# Side-chain changes in an antibody Fv against sorting nexin-3

The target, fungal sorting nexin-3: MSGKREFKSFGSTEETMFSQHHKIPSTSEMYAEPENFLEIEVRNPKTHVPNGVDQRGMYTDYEIICRTNLPNFHKRASRVRRRYSDFEFFRKCLLKEISMLNNPRVVVPHLPGKIYLSNRFSDEVIEERRQGLNRWMQIVAGHPLLQSGSKTLIRFIEDDKFVG

The starting Fv, with heavy (HC) and light (LC) chains each numbered sequentially: VH: EVQLLESGGGLVQPGGSLRLSCAASGFPISRYTMSWVRQAPGKGLEWVSAINGHTGSTYYADSVKGRFTISRDNSKNTLYLQMNSLRAEDTAVYYCARAHRIGRPAFGLWGRGTLVTVSS VL: QSVLTQPPSVSAAPGQKVTISCSGSSSNIGAHFVSWYQQLPGTAPKLLIYDNDWRASGIPDRFSGSKSGTSATLGITGLQTGDEADYYCGTLDDSLNADVFGGGTKLTVL

Co-folded model of the target and the binder:
Amino acid sequence: MSGKREFKSFGSTEETMFSQHHKIPSTSEMYAEPENFLEIEVRNPKTHVPNGVDQRGMYTDYEIICRTNLPNFHKRASRVRRRYSDFEFFRKCLLKEISMLNNPRVVVPHLPGKIYLSNRFSDEVIEERRQGLNRWMQIVAGHPLLQSGSKTLIRFIEDDKFVG
Amino acid sequence: EVQLLESGGGLVQPGGSLRLSCAASGFPISRYTMSWVRQAPGKGLEWVSAINGHTGSTYYADSVKGRFTISRDNSKNTLYLQMNSLRAEDTAVYYCARAHRIGRPAFGLWGRGTLVTVSS
Amino acid sequence: QSVLTQPPSVSAAPGQKVTISCSGSSSNIGAHFVSWYQQLPGTAPKLLIYDNDWRASGIPDRFSGSKSGTSATLGITGLQTGDEADYYCGTLDDSLNADVFGGGTKLTVL
């Protein structure tokens, strides 16, 4: 249970006093984690202006937050930032990895479409893309065969920079 | 889109019984701690009961122990609250709530509530 | 009476800052994570803050939470008229073996 926040329970004396016929569950058991879970969210979009005054090279990235107790993952909690082109590259790497696994049952959905509109940095357009990326990421990271067999998925979720 | 939808509220006499249901959609209740939280008219929030959807372990506020029973049917993705020996002080809007995160406290998803009125 | 004590009301003008306190004990706030909820009139509560200081998705950064010892605080800056609501703290309590809520604080924006 590495990385799990510790629940404090009431003293054992009170539990002992009630143990003649009934066990009183502790508050730590109320929120006991299930085995083999992964939660992921794409949130907190930020738009960057790399040279400070010039809109050339502007881009939006997104925070990916993941919590998991799956044994293949190295971090119980992770927080990375990814831009749309990182998702595109990830999908390409993932498809290549799947082809090497020879498993036709794993289908990776298409990403939400690229944004070419003049208002692509408006709050409304950014939020629509965030929601699409969030749904996409939950499908991909929620897939049992990818959770157990995809090193690409683990690197995308955990590494500071995604390089493949 | 995740949702919780309560039903089964109504008017009942003291000493009576009522069963509340909470239909969940968009997520499996088996992964979360599910709770009932109530609010008497003009009053604050009161936690009533919880069930860990994975383990089935149940928990109750002292005010309802022995009278209320929380349960769930994971195959129907539905949470229940059986309320027996109802009293006037049980009059409230009853909310179904889900833990915000798997394995963590805090109520991140709420239903609209269902009104229970206990009156002679 | 709740084991978590909140002021019954607070008020401030638009644009100002307000804090809402939640006082508890070693069996609740001192041992467990605190959450905060906003309840607009006639609606279900909405989660603002969980795990002491983490904002829920979609909550603006003018909402903040903190915890020290057996007390927790919700901070709201840049007050807007739409912030007028009831606010509740919540946590686990080891003595009661239960989730508990504070009594609630009515925020009025003048």
């Amino acid at each position: 249970m590495s990385g799990k926040r510790e629940f404090k329970s009431f003293g054992s004396t009170e539990e002992t006093m009630f143990s003649q016929h009934h066990k009183i569950p502790s508050t730590s058991e109320m929120y006991a984690e299930p085995e083999n879970f992964l939660e992921i969210e794409v949130r907190n979009p930020k738009t960057h202006v790399p040279n400070g005054v010039d809109q050339r090279g502007m881009y939006t990235d997104y925070e990916i937050i993941c919590r998991t107790n799956l044994p293949n993952f190295h971090k119980r909690a992770s927080r990375v930032r990814r831009r749309y082109s990182d998702f595109e590259f990830f999908r390409k790497c993932l498809l290549k990895e799947i082809s090497m696994l020879n498993n036709p049952r794993v289908v990776v959905p298409h990403l939400p479409g690229k944004i070419y509109l003049s208002n692509r940095f408006s709050d409304e357009v950014i939020e629509e893309r965030r929601q699409g990326l969030n749904r996409w990421m939950q499908i991909v990271a929620g897939h049992p065969l990818l959770q157990s067999g995809s090193k690409t998925l683990i690197r995308f979720i955990e590494d500071d920079k995604f390089v493949g | 889109e995740v949702q919780l939808l309560e039903s089964g509220g109504g008017l009942v006499q003291p000493g009576g019984s009522l069963r509340l249901s909470c239909a969940a959609s968009g997520f499996p209740i088996s992964r979360y701690t599910m709770s009932w939280v109530r609010q008497a008219p003009g009053k604050g929030l009161e936690w009533v009961s919880a069930i860990n959807g994975h383990t089935g372990s149940t928990y109750y506020a002292d005010s309802v122990k022995g009278r209320f029973t929380i349960s769930r049917d994971n195959s129907k993705n539905t949470l229940y609250l059986q309320m027996n020996s109802l009293r006037a002080e049980d009059t409230a809007v009853y909310y179904c709530a889900r833990a915000h995160r798997i394995g963590r406290p805090a109520f991140g998803l709420w239903g609209r509530g269902t009104l229970v009125t206990v009156s002679s | 009476q709740s084991v978590l004590t909140q002021p019954p009301s607070v008020s401030a003008a638009p644009g100002q800052k307000v804090t809402i306190s939640c006082s508890g004990s070693s069996s609740n706030i001192g041992a467990h994570f605190v959450s905060w909820y906003q309840q607009l009139p006639g609606t279900a509560p909405k989660l603002l803050i969980y795990d002491n200081d983490w904002r829920a998705s979609g909550i603006p950064d003018r909402f903040s939470g903190s915890k020290s010892g057996t007390s927790a605080t919700l901070g709201i800056t840049g007050l807007q008229t739409g912030d007028e609501a009831d606010y509740y703290c919540g946590t686990l309590d080891d003595s009661l073996n239960a989730d508990v809520f504070g009594g609630g604080t009515k925020l009025t924006v003048l």

All structures and statements about binding here come from computed predictions, not measurements.

## 1. LC Asn97Gly and Asp99Asn

Both changes lay in CDR-L3. LC Asn97 had hydrogen-bonded to the backbone of target Pro25 and Thr27, and LC Asp99 to target Tyr31.

The mutant was predicted to strengthen binding and became the template. LC Asn99 kept the bond to Tyr31, while Gly97 only grazed the target and several HC contacts disappeared. The contacts did not explain the gain, though a neutral amide may cost less to bury than a carboxylate.

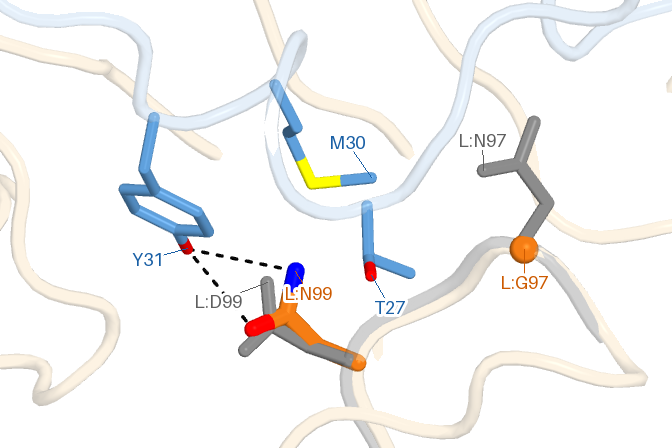
LC Asn97Gly and Asp99Asn near target Thr27, Met30 and Tyr31, with old side chains gray, new ones orange and target residues blue. Each close-up shows one of several predicted models, with close polar atoms joined by dashes; a bond that most other predictions lack is treated as absent in the text.

## 2. HC Tyr32Arg and Arg101Ser

HC Tyr32, in CDR-H1, had only brushed target Glu39. HC Arg101, in CDR-H3, had rested against Glu39 and formed a salt bridge with target Glu41, but lay close to the like-charged target Arg43.

This pair gave a better predicted binder and was carried forward. The Fv repositioned, with HC Arg32 forming a salt bridge to Glu39 and HC Ser101 a hydrogen bond to target Arg67. Relocating the positive charge probably preserved an acidic partner while relieving repulsion.

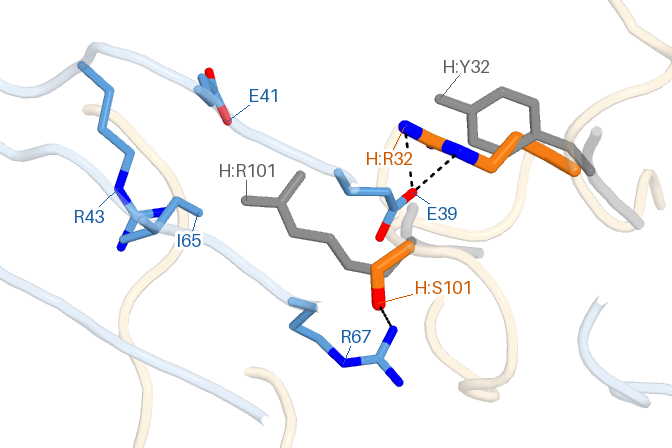
HC Arg101Ser and Tyr32Arg with target Glu39, Glu41, Arg43, Ile65 and Arg67.

## 3. HC Arg104Asp and LC Arg55Ile

HC Arg104 had lain against target Arg67 despite their like charges. In CDR-L2, the backbone of LC Arg55 had hydrogen-bonded to target Arg43.

Predicted binding weakened, and the template was kept. HC Asp104 and LC Asp51 both formed salt bridges with Arg67, but the backbone bond from HC Ile102 to that arginine was lost, as was the bond at LC 55. The new ion pairs apparently did not repay those losses.

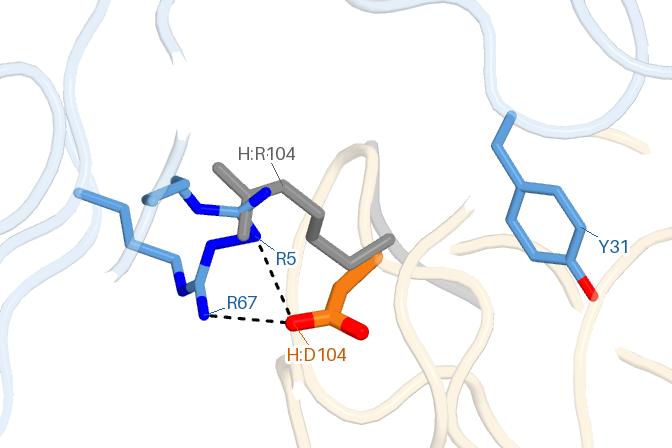
HC Arg104Asp with target Arg5, Tyr31 and Arg67.

## 4. HC Pro105His and Ala106Gly, LC Asp93Ser and Gly97Ala

In CDR-H3, Pro105 had leaned on target Tyr31 and Ala106 had no consistent partner. LC Asp93 and Gly97 had skimmed the target around Thr27.

Together the changes were predicted to strengthen binding, making this the new template. HC His105 still lay against Tyr31, and the other three positions remained peripheral. As the Fv resettled, HC Ser101 gained a hydrogen bond to target Glu39. A better-seated CDR-H3 may have helped, but no single change could be credited.

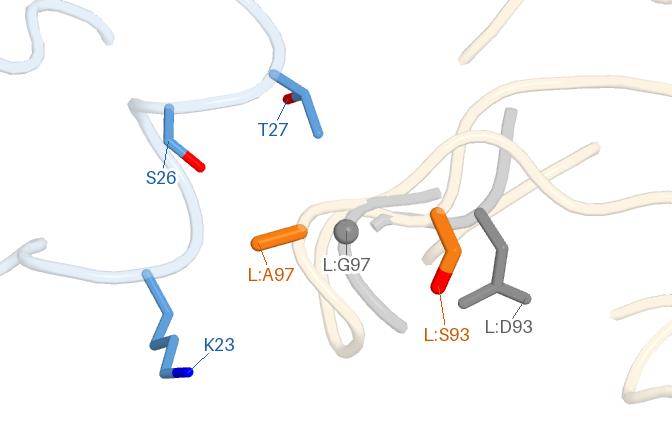
LC Gly97Ala and Asp93Ser beside target Lys23, Ser26 and Thr27.

## 5. HC Ile102Phe, LC Trp54Phe, Leu92Val and Asp94Gly

HC Ile102 had nestled against target Pro34, Phe37 and Glu39, its backbone bonding to Glu39 and Arg67. LC Trp54 had touched target Arg79, LC Leu92 had covered target Thr27 and Tyr31, and LC Asp94 had hydrogen-bonded to Thr27.

The result was a far poorer predicted binder. In an altered orientation, HC Phe102 lost Pro34, Phe37 and the backbone bond to Glu39, and each smaller LC side chain gave up contact. The ring probably fitted badly where isoleucine had sat, although the LC losses could also have been responsible.

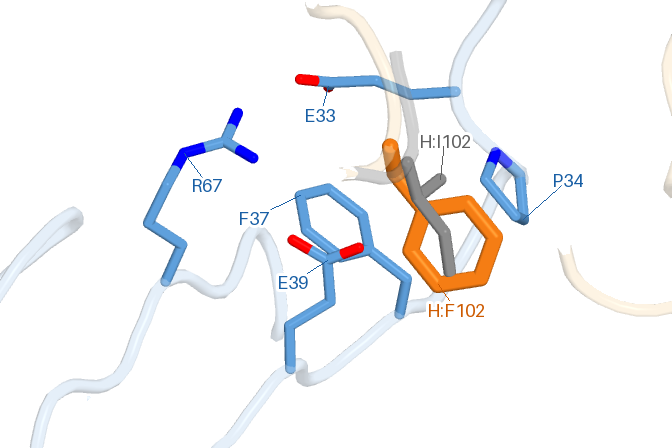
HC Ile102Phe with target Glu33, Pro34, Phe37, Glu39 and Arg67.

## 6. LC Phe33Leu and Asp94Arg

LC Phe33, in CDR-L1, had made no lasting contact, whereas LC Asp94 had hydrogen-bonded to target Thr27.

These changes were predicted to weaken binding. LC Leu33 stayed clear of the target, and Arg94 scarcely reached Thr27. Replacing a short hydrogen-bond acceptor with a long cation was the likelier cause.

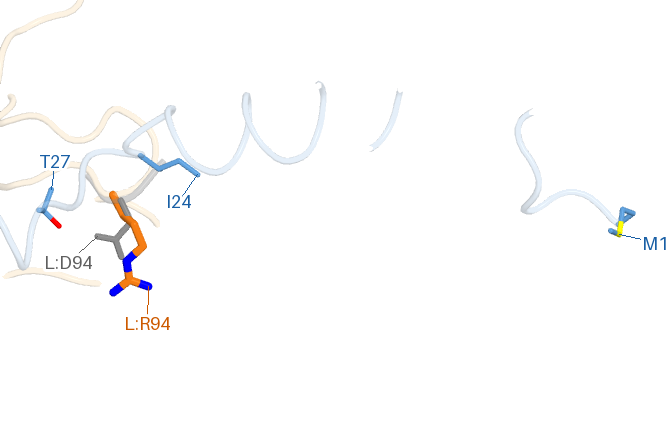
LC Asp94Arg with target Met1, Ile24 and Thr27.

## 7. HC Ile102Leu and LC Ala31Trp

HC Ile102 had sat against target Pro34, Phe37 and Glu39, while LC Ala31 had no regular partner.

Predicted binding fell sharply. Yet HC Leu102 kept the same neighbors and backbone bonds, and LC Trp31 did not engage the target. The contacts offered no explanation; isoleucine's β-branching may matter, or tryptophan may have disturbed CDR-L1.

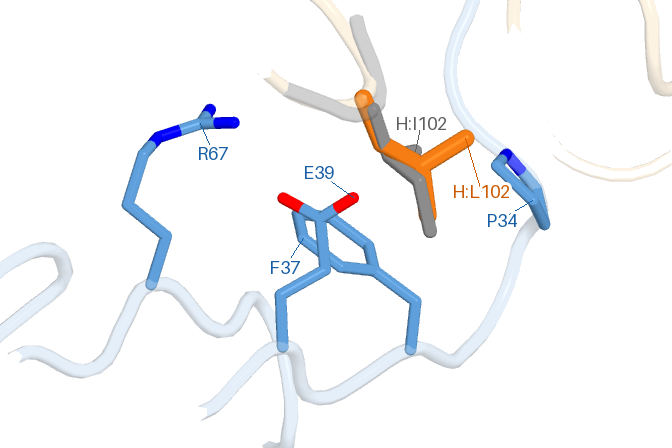
HC Ile102Leu with target Pro34, Phe37, Glu39 and Arg67.

## 8. HC Thr33Phe, His54Phe and Tyr59Glu, LC Asn99Val

HC Thr33 had bonded to the backbone of target Met30 and touched Tyr31, to which LC Asn99 was hydrogen-bonded. In CDR-H2, His54 had contacted target Glu33 and Pro34, and Tyr59 target Glu29 and Met30.

This mutant was a much poorer predicted binder. It could not be placed reliably on the target, so its contacts were uninterpretable. Removing hydrogen-bonding groups, adding bulk and bringing an acid near Glu29 were all plausible costs.

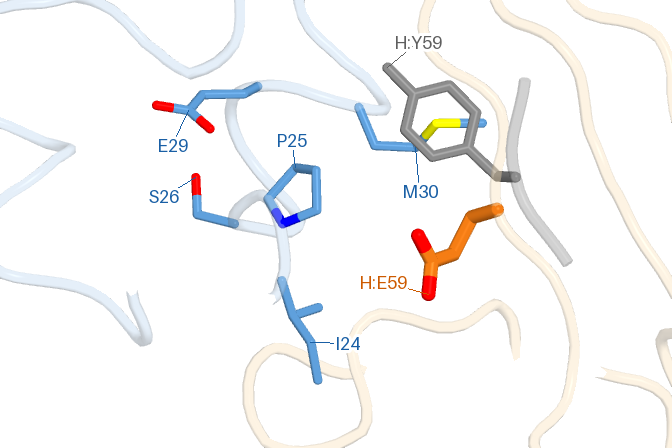
HC Tyr59Glu with target Ile24, Pro25, Ser26, Glu29 and Met30.

## 9. HC Thr33Arg, Ser35Met and Phe107Pro, LC Phe33Tyr

HC Thr33 had engaged target Met30 and Tyr31, and HC Ser35 and Phe107 had lightly touched that tyrosine. LC Phe33 had stood apart from the target.

The combination was predicted to weaken binding greatly. HC Arg33 bonded to the backbone of target Ala32 instead, and the other new residues found no stable partners. The Fv moved, parting HC Trp47 and Ala50 from Met30, which suggested that the site could not hold the longer side chains.

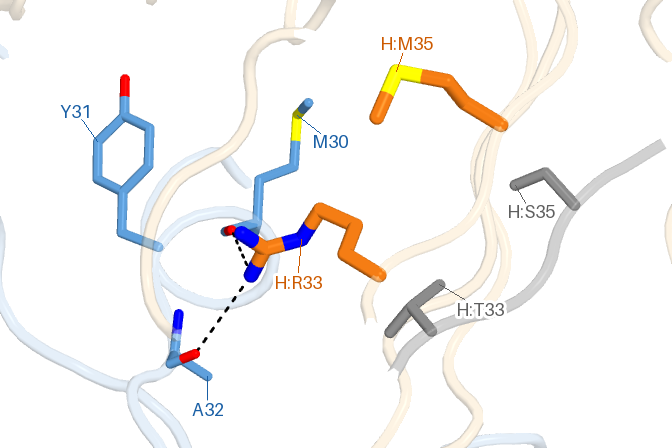
HC Thr33Arg and Ser35Met with target Met30, Tyr31 and Ala32.

## 10. HC Ser101Gly and LC Ser57His

HC Ser101 had hydrogen-bonded to target Glu39 and Arg67. LC Ser57, in CDR-L2, had only glancing contact with target Glu41, Arg43 and Asn44.

A poorer predicted binder resulted. LC His57 settled against Arg43 and bonded to the Asn44 backbone, but LC Gly58 lost its bond to Asn44, and HC Gly101 kept neither of the serine's bonds. The missing hydroxyl probably outweighed what the histidine added.

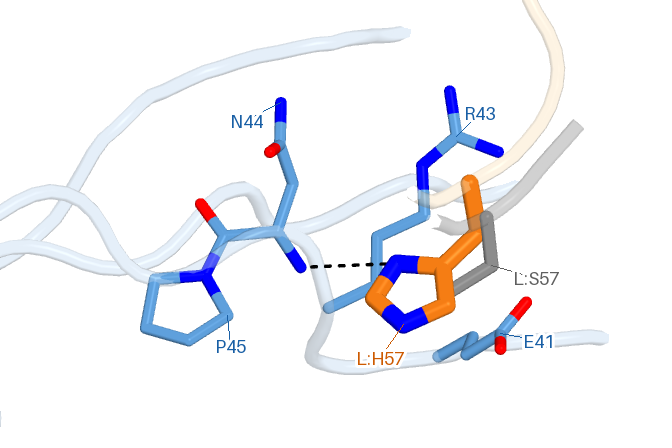
LC Ser57His with target Glu41, Arg43, Asn44 and Pro45.

## 11. HC Asn52Tyr and LC Asp94Glu

HC Asn52, in CDR-H2, had hydrogen-bonded to the backbone of target Glu29, Met30 and Ala32. LC Asp94 had bonded to target Thr27.

Binding was predicted to weaken markedly. HC Tyr52 lay against target Met30 and Tyr31, and LC Glu94 against Thr27, but neither made hydrogen bonds there. The complex rearranged and HC Thr33 lost its bond to Met30. The ring seemed a poor substitute for an amide facing exposed backbone.

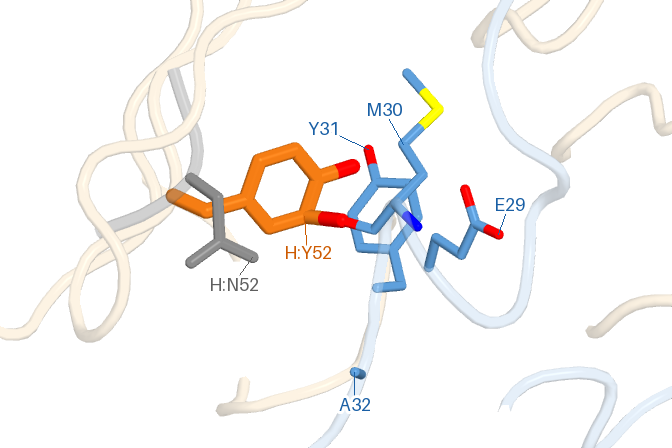
HC Asn52Tyr with target Glu29, Met30, Tyr31 and Ala32.

## 12. LC Gly30Met and Ser93Asn

LC Gly30, in CDR-L1, had lain away from the target, and LC Ser93 had just brushed target Thr27.

Predicted binding was essentially unchanged, and the template stayed. Neither new side chain added a contact, consistent with tolerant positions at the rim.

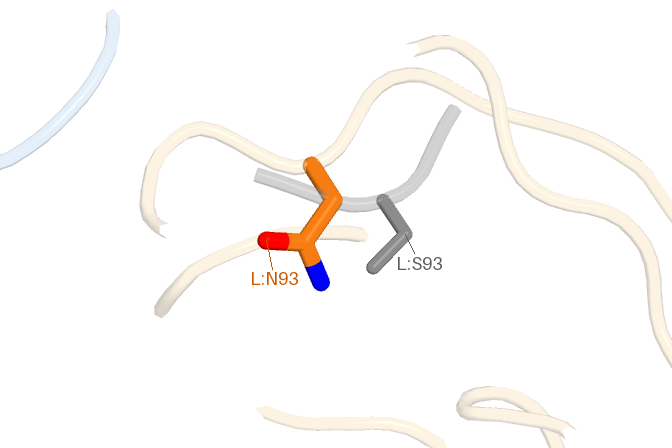
LC Ser93Asn, with no target residue close enough to be drawn.

## 13. HC Asn52Gln and Tyr59Phe, LC Gly30Asn and Ser93Glu

HC Asn52 had bonded along the target backbone at Glu29, Met30 and Ala32, and HC Tyr59 had covered Glu29 and Met30. LC Gly30 and Ser93 had been peripheral.

The mutant was about as good a predicted binder as the template, which was retained. HC Gln52 kept the Met30 contact but bonded only to Ala32, HC Phe59 preserved the ring contacts, and the LC positions remained marginal. An amide and an aromatic ring apparently sufficed.

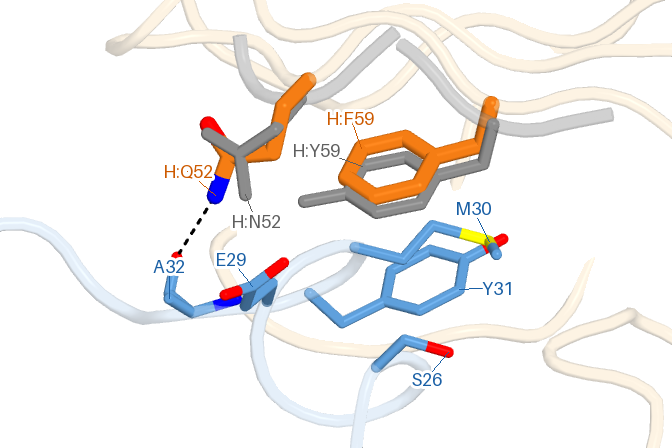
HC Asn52Gln and Tyr59Phe with target Ser26, Glu29, Met30, Tyr31 and Ala32.

## 14. HC Asn52Asp and LC Asn99Phe

The amide of HC Asn52 had bonded to the target backbone around Met30, and that of LC Asn99 to target Tyr31.

Replacing both gave a far poorer predicted binder. Neither new residue kept those bonds, and HC Thr33 and Ala50 lost their hold on Met30, despite new contacts elsewhere. Aspartate cannot donate hydrogen bonds to backbone carbonyls and phenylalanine has no polar group for Tyr31, so either could have been to blame.

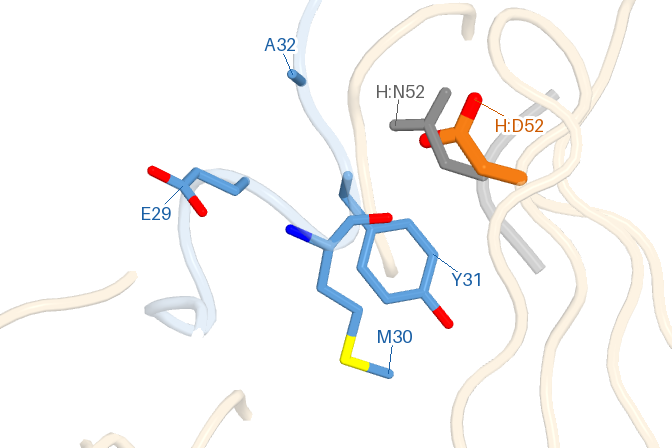
HC Asn52Asp with target Glu29, Met30, Tyr31 and Ala32.

## 15. HC Thr33Leu and LC Arg55Asn

HC Thr33 had bonded to the target Met30 backbone and touched Tyr31. The LC Arg55 backbone had bonded to target Arg43.

The pair was predicted to weaken binding. LC Asn55 preserved its bond, whereas HC Leu33 touched Met30 and Tyr31 without one, and neighboring CDR-H2 contacts loosened. This pointed to a need for a small polar residue at HC 33.

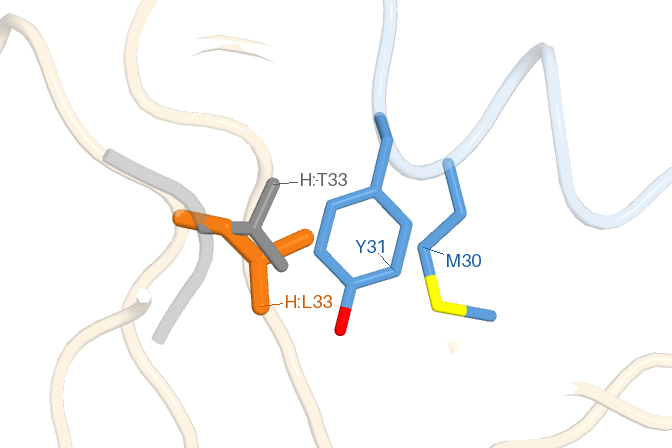
HC Thr33Leu with target Met30 and Tyr31.

## The final design

Mutant 4 was the best overall, a far better predicted binder than the starting Fv, with a confidently modelled interface. It carried HC Tyr32Arg, Arg101Ser, Pro105His and Ala106Gly, and LC Asp93Ser, Asn97Ala and Asp99Asn.

Its sequence: VH: EVQLLESGGGLVQPGGSLRLSCAASGFPISRRTMSWVRQAPGKGLEWVSAINGHTGSTYYADSVKGRFTISRDNSKNTLYLQMNSLRAEDTAVYYCARAHSIGRHGFGLWGRGTLVTVSS VL: QSVLTQPPSVSAAPGQKVTISCSGSSSNIGAHFVSWYQQLPGTAPKLLIYDNDWRASGIPDRFSGSKSGTSATLGITGLQTGDEADYYCGTLSDSLAANVFGGGTKLTVL

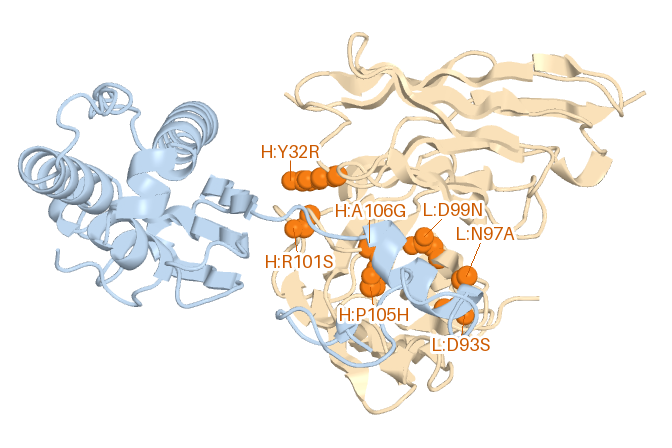
The final complex, with the target pale blue, the binder pale orange and side chains that differ from the start as orange spheres.

## What the predictions favored

Around target Met30 and Tyr31, the predictions favored compact polar groups within a nonpolar surround: threonine at HC 33, a neutral amide at HC 52 and asparagine at LC 99, flanked by HC Trp47, Ala50 and His105, an aromatic ring at HC 59, and LC Leu92. Target Thr27 was best served by the short acceptor LC Asp94.

On the target's strands, they favored HC Arg32 opposite Glu39, a small hydroxyl at HC 101 between Glu39 and Arg67, and isoleucine at HC 102, reaching Phe37 and the adjacent Pro34. LC 30 and 93 tolerated varied side chains.

Because changes came in groups, these preferences remained inferences. The predictions argued against bulk at HC 33, a ring or acid at HC 52, nonpolar residues at LC 99, and trading existing hydrogen bonds for extra packing or salt bridges.